The target is a recombinase from Bacillota.

Target sequence: MFYKAFVEAYNAVVEKNEHFRTKWKEELESDDVLIKVTAKRFIGIFKDATIIEEFDVVLFFKVVEKIIALNEGFLIVSLLDGTEIEIE

Starting binder: QPPFEFPSDDGIVAFRFIESGDELRFLVVVLEREEGTDEADASFYDVRVDEDGNVSVERLGGSVTVDEDDYDSIEELIEAAFDRAAELLAAR

Folding the sequences together gives this model.
């Protein structure tokens, strides 16, 4: 359940590459150091990224803040950049 | 292969980055709901990940049972769990 949620959330970001890259490039101009550093890291991680088929523990710890399973319907994967992805 | 046991059903896995030198280091909280109750078992871990992807996990203290109804929100519950993890880390 949680393993597949990460894989699906990660791949959703990879598939929407242009959207997220635009977001992170704008964040490079932020006055907030944490926002800038996170954006730089995520640009680097996802620059040449392709979808994954299996749980990857290194990627998991590099990008995930938390995963919450609520009321047996879906999971929310929250990433370190503030992205939240709902997985059914 | 996860470095610790994820919840098998309803639950929360949350990570909080803490200071690192050559490695990434996280406090990890795992909350797993007891079937048929509003209670969750909380487990806590000190996790390190090096640049090569090697993962080291130390469990902090024993599990505690928390009542989900004692908190106004999931965020408040998670924050309380991290406060407990930090206390256990400092006590080592």
């Amino acid at each position: 359940m949680f393993y597949k949620a990460f894989v699906e959330a990660y791949n959703a970001v990879v598939e929407k590459n242009e959207h997220f890259r635009t977001k992170w490039k704008e964040e490079l101009e932020s006055d907030d150091v944490l926002i800038k550093v996170t954006a730089k890291r995520f640009i680097g991680i996802f620059k040449d990224a392709t979808i994954i088929e299996e749980f990857d523990v290194v990627l998991f710890f590099k990008v995930v803040e938390k995963i919450i399973a609520l009321n047996e319907g879906f999971l929310i994967v929250s990433l370190l950049d503030g992205t939240e992805i709902e997985i059914e | 292969q996860p470095p610790f046991e994820f919840p098998s059903d309803d639950g929360i896995v949350a990570f909080r980055f803490i200071e690192s030198g050559d490695e990434l280091r996280f406090l990890v909280v795992v909350l797993e709901r007891e079937e048929g109750t509003d209670e969750a078992d909380a487990s806590f871990y000190d996790v390190r990940v090096d640049e090569d992807g090697n993962v080291s996990v130390e469990r902090l203290g024993g599990s505690v049972t928390v009542d989900e109804d004692d908190y106004d929100s999931i965020e408040e519950l998670i924050e309380a769990a991290f406060d407990r993890a930090a206390e256990l880390l400092a006590a080592r």

Every structure here is predicted, and each verdict on binding comes from scoring those models, not from measurement.

## Mutant 1

Problem: What does V13→T/V49→D do to the starting binder, our first parent? Its V13, in strand 1, touches target F2 and shares a backbone hydrogen bond with target I67. Its V49 rests on target F61.

Solution: The mutant comes out far behind in the prediction, with no reliable pose. Both changes bring polar groups up to greasy surfaces, probably at a cost in shedding water.

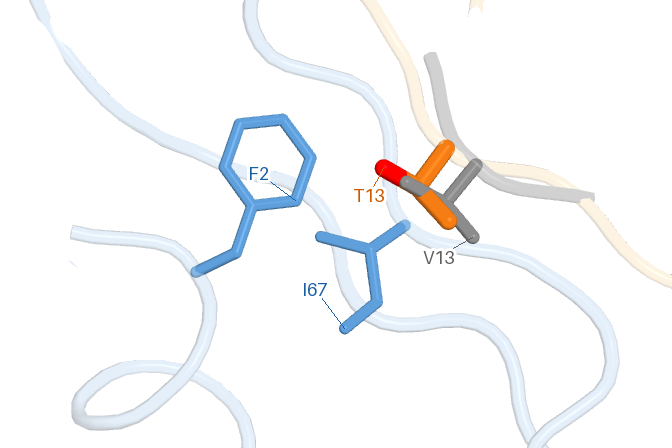
V13→T overlaid on the parent's pose near target F2 and I67, with the old side chain gray, the new one orange and the target blue. Each close-up shows one of several predicted models, with close polar atoms joined by dashes; the description keeps to bonds found in a majority of the models.

## Mutant 2

Problem: How does F6→A/P7→K fare? In the binder's opening loop, F6 contacts target F2, Y3, F55 and F60, while P7 touches target F2.

Solution: It is far inferior by the score and has no convincing placement. Losing an aromatic ring and a rigid proline together may unsettle this loop.

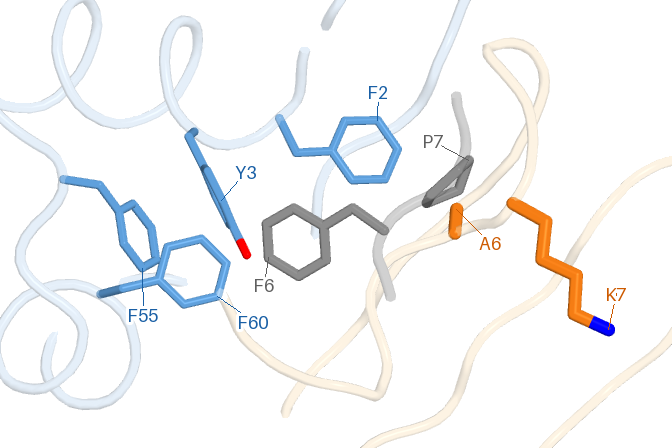
F6→A/P7→K with target F2, Y3, F55 and F60.

## Mutant 3

Problem: What about D10→S/F26→L? Binder D10 sits near the like-charged target E72, and F26, in strand 2, lies against target F61.

Solution: The pair is predicted to destabilize the complex greatly, leaving the pose uncertain. Any relief from charge repulsion may be outweighed by losing the aromatic partner for target F61.

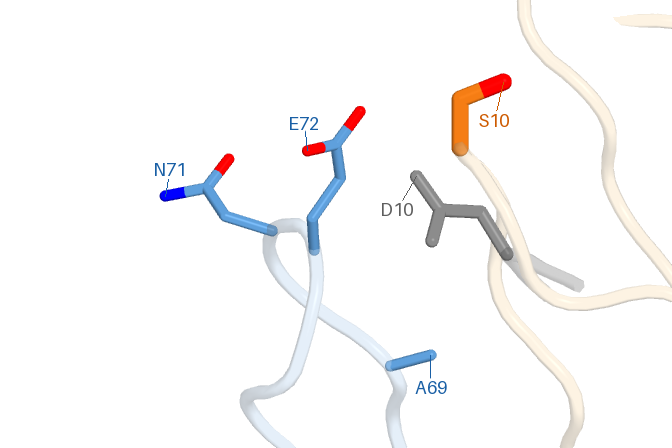
D10→S with target A69, N71 and E72.

## Mutant 4

Problem: Does D10→H/G11→Y help or hurt? Binder D10 neighbors target E72, and G11 forms a backbone hydrogen bond with target A69.

Solution: This mutant falls far behind in the prediction, without a trustworthy pose. Tyrosine may be too bulky where the two backbones meet, though histidine could also contribute.

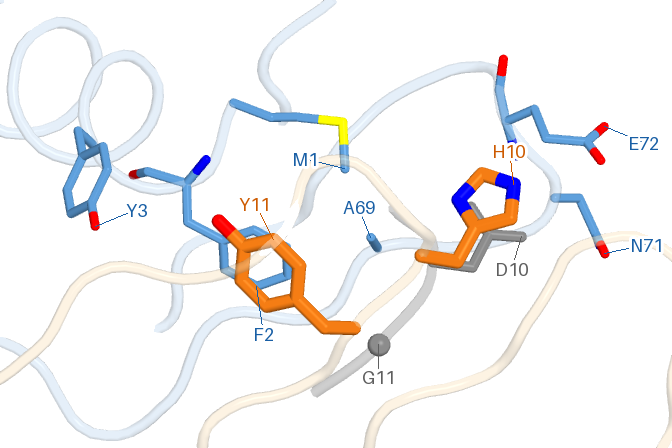
D10→H/G11→Y overlaid on the parent's pose near target M1, F2, Y3, A69, N71 and E72.

## Mutant 5

Problem: What follows from F6→V/V13→F, which swaps two binder side chains? Both touch target F2, with F6 also reaching target Y3, F55 and F60.

Solution: The swap is inferior by the score and yields no dependable pose. A ring at 13 may crowd the paired strands rather than replace the one lost at 6.

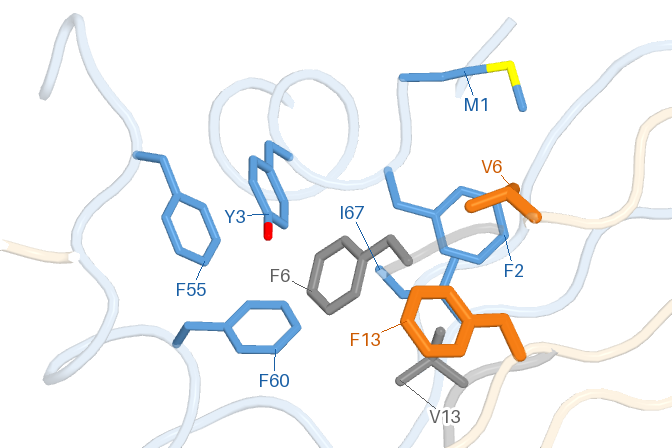
F6→V/V13→F with target M1, F2, Y3, F55, F60 and I67.

## Mutant 6

Problem: How does F6→L/I12→E compare? Binder F6 occupies the aromatic patch around target F2, and I12, in strand 1, leans on target I68.

Solution: The prediction puts it far behind, with no settled pose. Glutamate is probably a poor partner for target I68, although its effect cannot be separated from the leucine's.

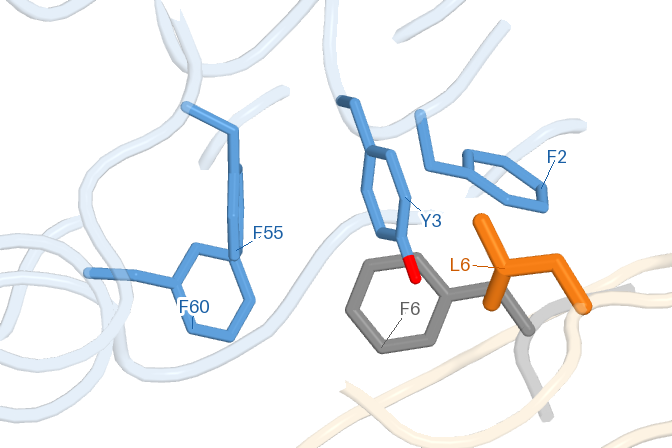
F6→L with target F2, Y3, F55 and F60.

## Mutant 7

Problem: What happens with V13→Y/L24→Y? Binder V13 meets target F2 and I67, while L24, in strand 2, grazes target R41.

Solution: The model predicts severe destabilization and cannot place the binder reliably. As in mutant 5, a ring at 13 may simply not fit.

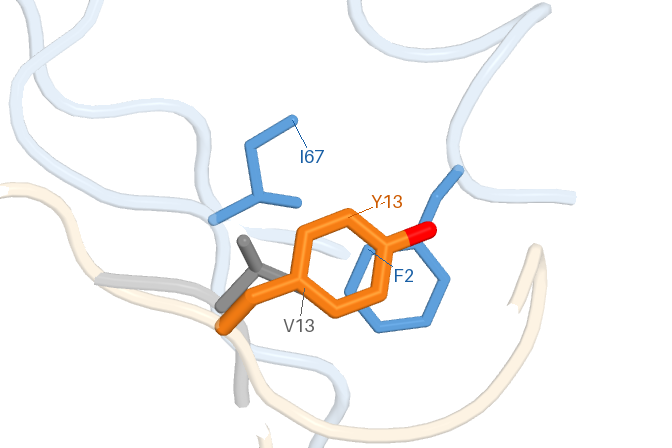
V13→Y overlaid on the parent's pose near target F2 and I67.

## Mutant 8

Problem: What do we get from F6→Y/D9→E? Binder F6 sits among the target's aromatic rings, and D9, in the same loop, brushes target M1, F2 and A69.

Solution: Though conservative, the pair is far inferior by the score. With no credible pose, the contacts offer no explanation.

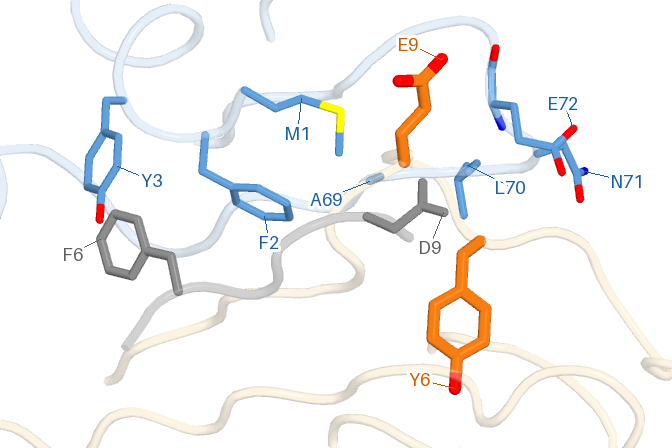
F6→Y/D9→E overlaid on the parent's pose near target M1, F2, Y3, A69, L70, N71 and E72.

## Mutant 9

Problem: What is the effect of F17→E/L24→M? Binder F17, in strand 1, has no consistent target contact, and L24 only skims target R41.

Solution: The mutant comes out far ahead in the prediction and becomes the parent. E17 forms a salt bridge with target R41, and M24 settles against target V58 and K62. Binder F15 adds a contact with target K66, while P3 and F6 lose some of theirs. Two underused positions now seem to anchor the binder, one by charge and one by flexible nonpolar packing.

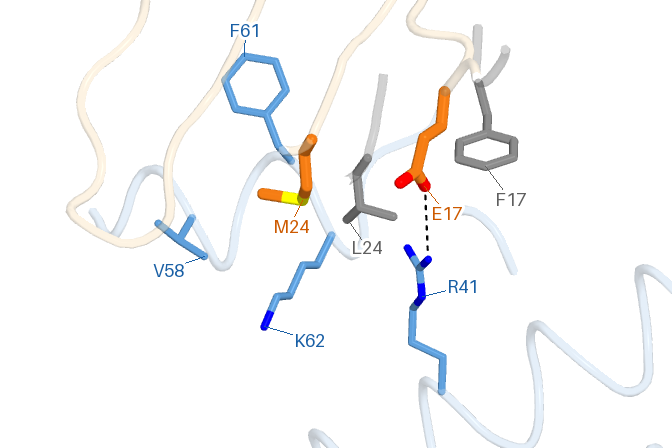
F17→E/L24→M with target R41, V58, F61 and K62.

## Mutant 10

Problem: How does this parent take S8→L/V13→E? Binder S8, in the loop, grazes target M1, and V13 still meets target F2 and I67.

Solution: The changes are predicted to destabilize the complex sharply, and the pose becomes unreliable. Burying a charge against target F2 is a likely cause.

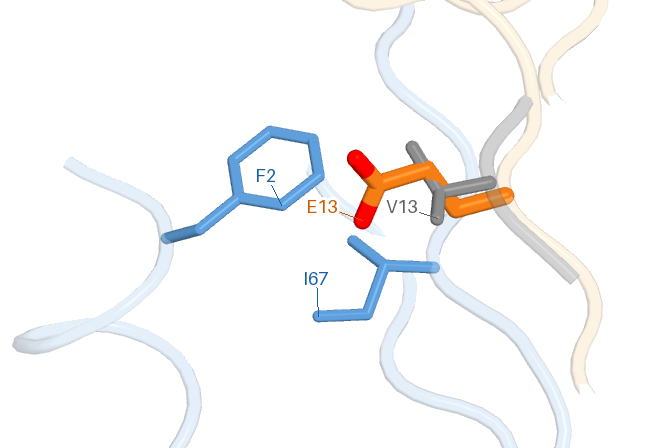
V13→E overlaid on the parent's pose near target F2 and I67.

## Mutant 11

Problem: Where does E17→S/M24→F land? Binder E17 pairs with target R41, and M24 contacts target V58 and K62.

Solution: It lands behind the parent in the prediction. S17 loses the salt bridge, and F24 keeps only target K62. New contacts from binder F6 and V55 apparently do not compensate.

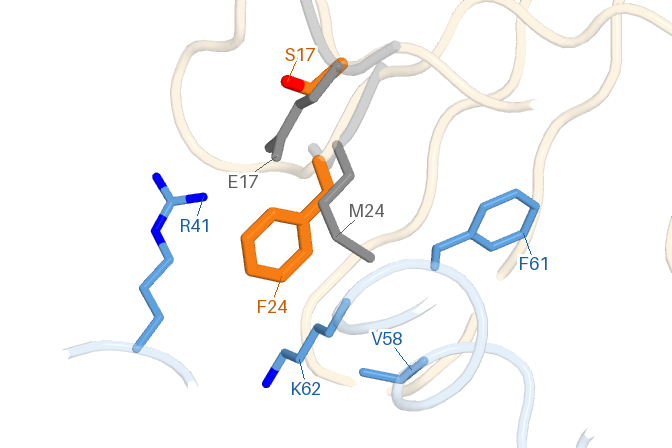
E17→S/M24→F with target R41, V58, F61 and K62.

## Mutant 12

Problem: What does D10→E/V13→A bring? In this parent, D10 makes a backbone hydrogen bond with target A69, and V13 retains its contacts with target F2 and I67.

Solution: It is superior by the score, so both changes carry forward. E10 gives up that bond but reaches target L70 and N71, while A13 keeps both of valine's contacts. Binder V55 also meets target V57. A small nonpolar side chain at 13 may let the strands sit more comfortably, though the longer E10 could share the credit.

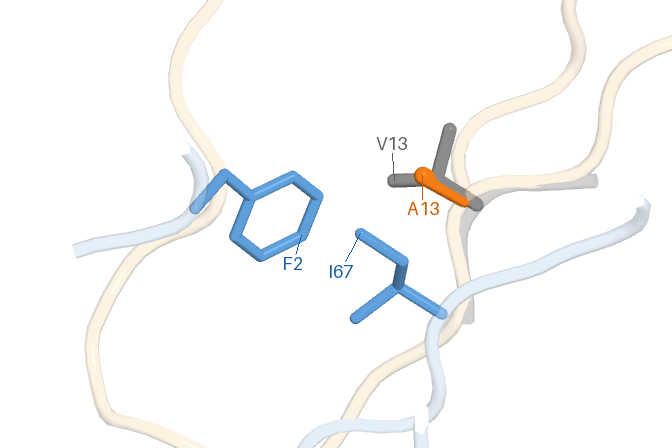
V13→A with target F2 and I67.

## Mutant 13

Problem: What comes of F6→D/D9→W/V66→L? Binder F6 now touches only target F2, D9 brushes target A69, and V66, in strand 5, makes no steady target contact.

Solution: The trio is predicted to stabilize the complex and becomes the parent. D6 and L66 have no lasting target contacts, and W9 only skims target I68 through N71. However, binder F4 reaches target I76, and S8 and E10 gain backbone hydrogen bonds with target N71 and A69, respectively. The loop seems to rearrange and extend the strand pairing, so F6 is dispensable in this setting.

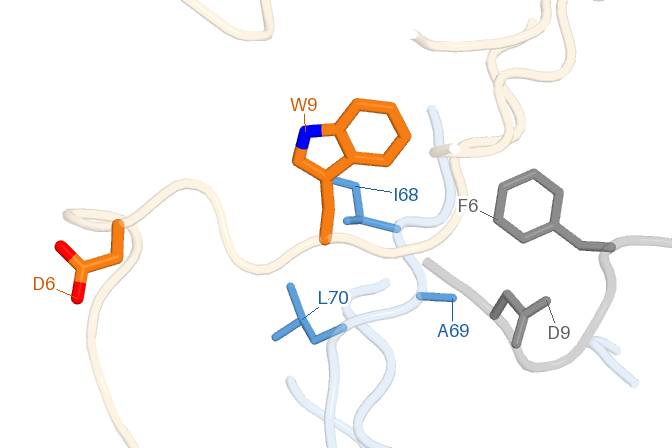
F6→D/D9→W near target I68, A69 and L70, with the old binder overlaid on the new pose.

## Mutant 14

Problem: How does W9→E/L31→I perform? Binder W9 lightly touches target I68 through N71, while L31, in strand 2, has no regular target contact.

Solution: By the score, it is inferior. E9 grazes only target A69 and L70, and the three contacts just gained by binder F4, S8 and E10 disappear, although others form. This suggests that tryptophan helps hold the loop's new arrangement.

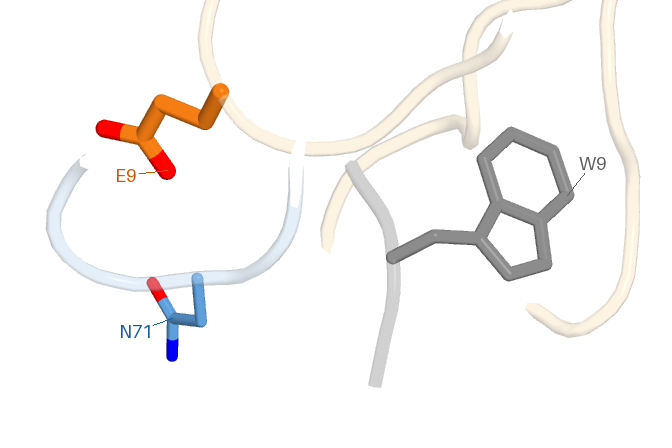
W9→E near target N71, with the old binder overlaid on the new pose.

## Mutant 15

Problem: What about P2→L/S43→T? Neither binder P2, in the loop, nor S43, in strand 3, consistently touches the target.

Solution: The prediction is about level, and the parent stays. L2 just reaches target E84 and T43 gains nothing, so both positions look peripheral.

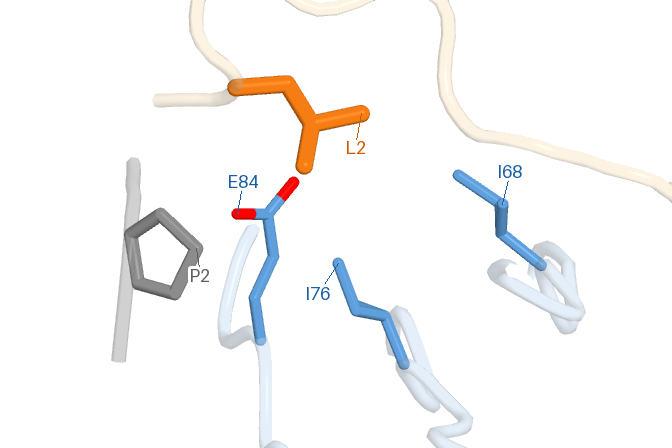
P2→L near target I68, I76 and E84, with the old binder overlaid on the new pose.

## Mutant 16

Problem: How does A14→V/E51→S turn out? Binder A14, in strand 1, brushes target E65 and K66, and E51, in a loop, grazes target V58.

Solution: It roughly ties by the score and is not kept. V14 now presses on target K66, but binder I78 loses that same contact, perhaps an even trade. S51 still grazes target V58.

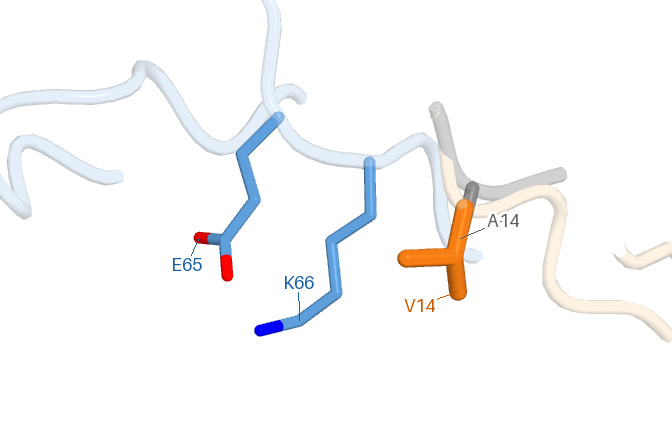
A14→V with target E65 and K66.

## Mutant 17

Problem: What does I12→M/E17→N do? Binder I12 rests on target I68, and E17 bridges to target R41.

Solution: The pair is predicted to destabilize the complex. M12 preserves its contact, but neutral N17 makes none that lasts. Together with mutant 11, this points to the salt bridge as the likely loss.

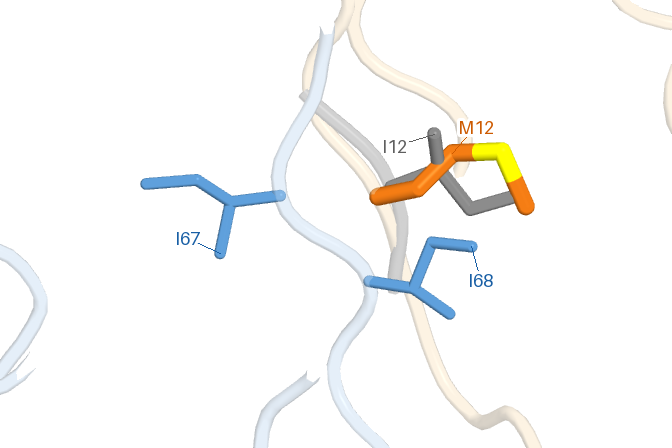
I12→M with target I67 and I68.

## Mutant 18

Problem: What results from F26→H/E76→A? Binder F26 lies against target F61, while E76, in the helix, has no steady target contact.

Solution: The mutant comes out behind in the prediction. H26 still touches target F61, now joined by binder M24, but binder F4 and I78 lose their contacts with target I76 and K66. The more polar ring may suit this greasy patch less well.

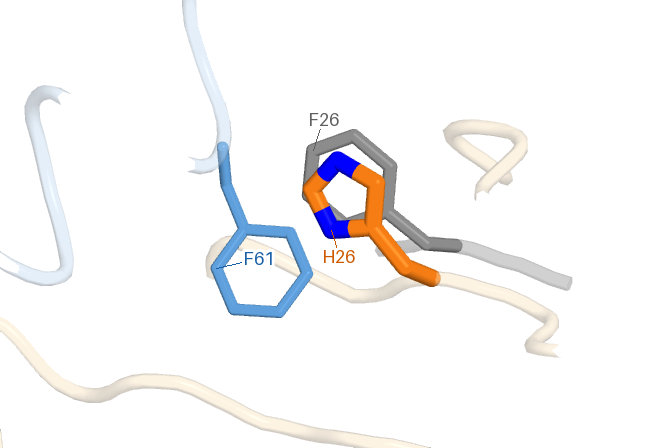
F26→H with target F61.

## What this target wants

The best design is mutant 13, which carries F6→D/D9→W/D10→E/V13→A/F17→E/L24→M/V66→L. It has a confidently predicted interface and is far superior to the start by the score.

Final binder: QPPFEDPSWEGIAAFREIESGDEMRFLVVVLEREEGTDEADASFYDVRVDEDGNVSVERLGGSVTLDEDDYDSIEELIEAAFDRAAELLAAR

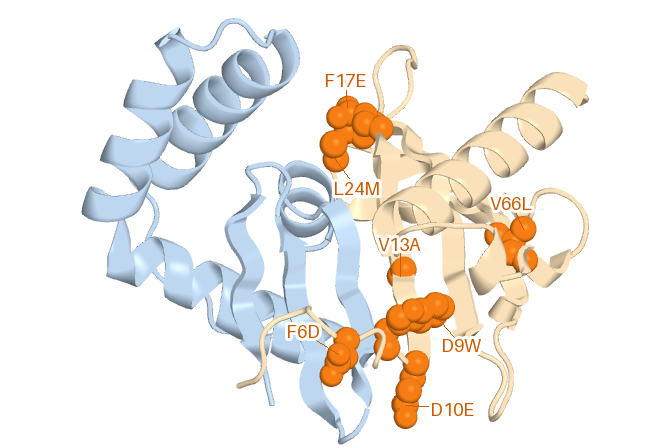
The final complex, with the target pale blue, the binder pale orange and side chains that differ from the start as orange spheres.

The predictions favor a binder that pairs its backbone with the target's strand, using positions 8, 10, 11, 13 and 15 to hydrogen-bond with target N71, A69, I67 and E65. Along this edge they favor glycine at 11, a nonpolar residue at 12 for target I68, and a small nonpolar residue at 13 for target F2. Tryptophan at 9 accompanies the preferred loop arrangement, with binder F4 against target L70 and I76.

Beside the strand, they favor a hydrophobic cluster of binder F15, F26, V47 and V49 around target F61, methionine at 24 for target V58 and K62, and glutamate at 17 for target R41.

Because changes came in groups, individual roles remain inferences. Still, the predictions argue against bulky or polar residues at 13, neutral replacements for E17, and charged or polar groups facing target F61 or I68.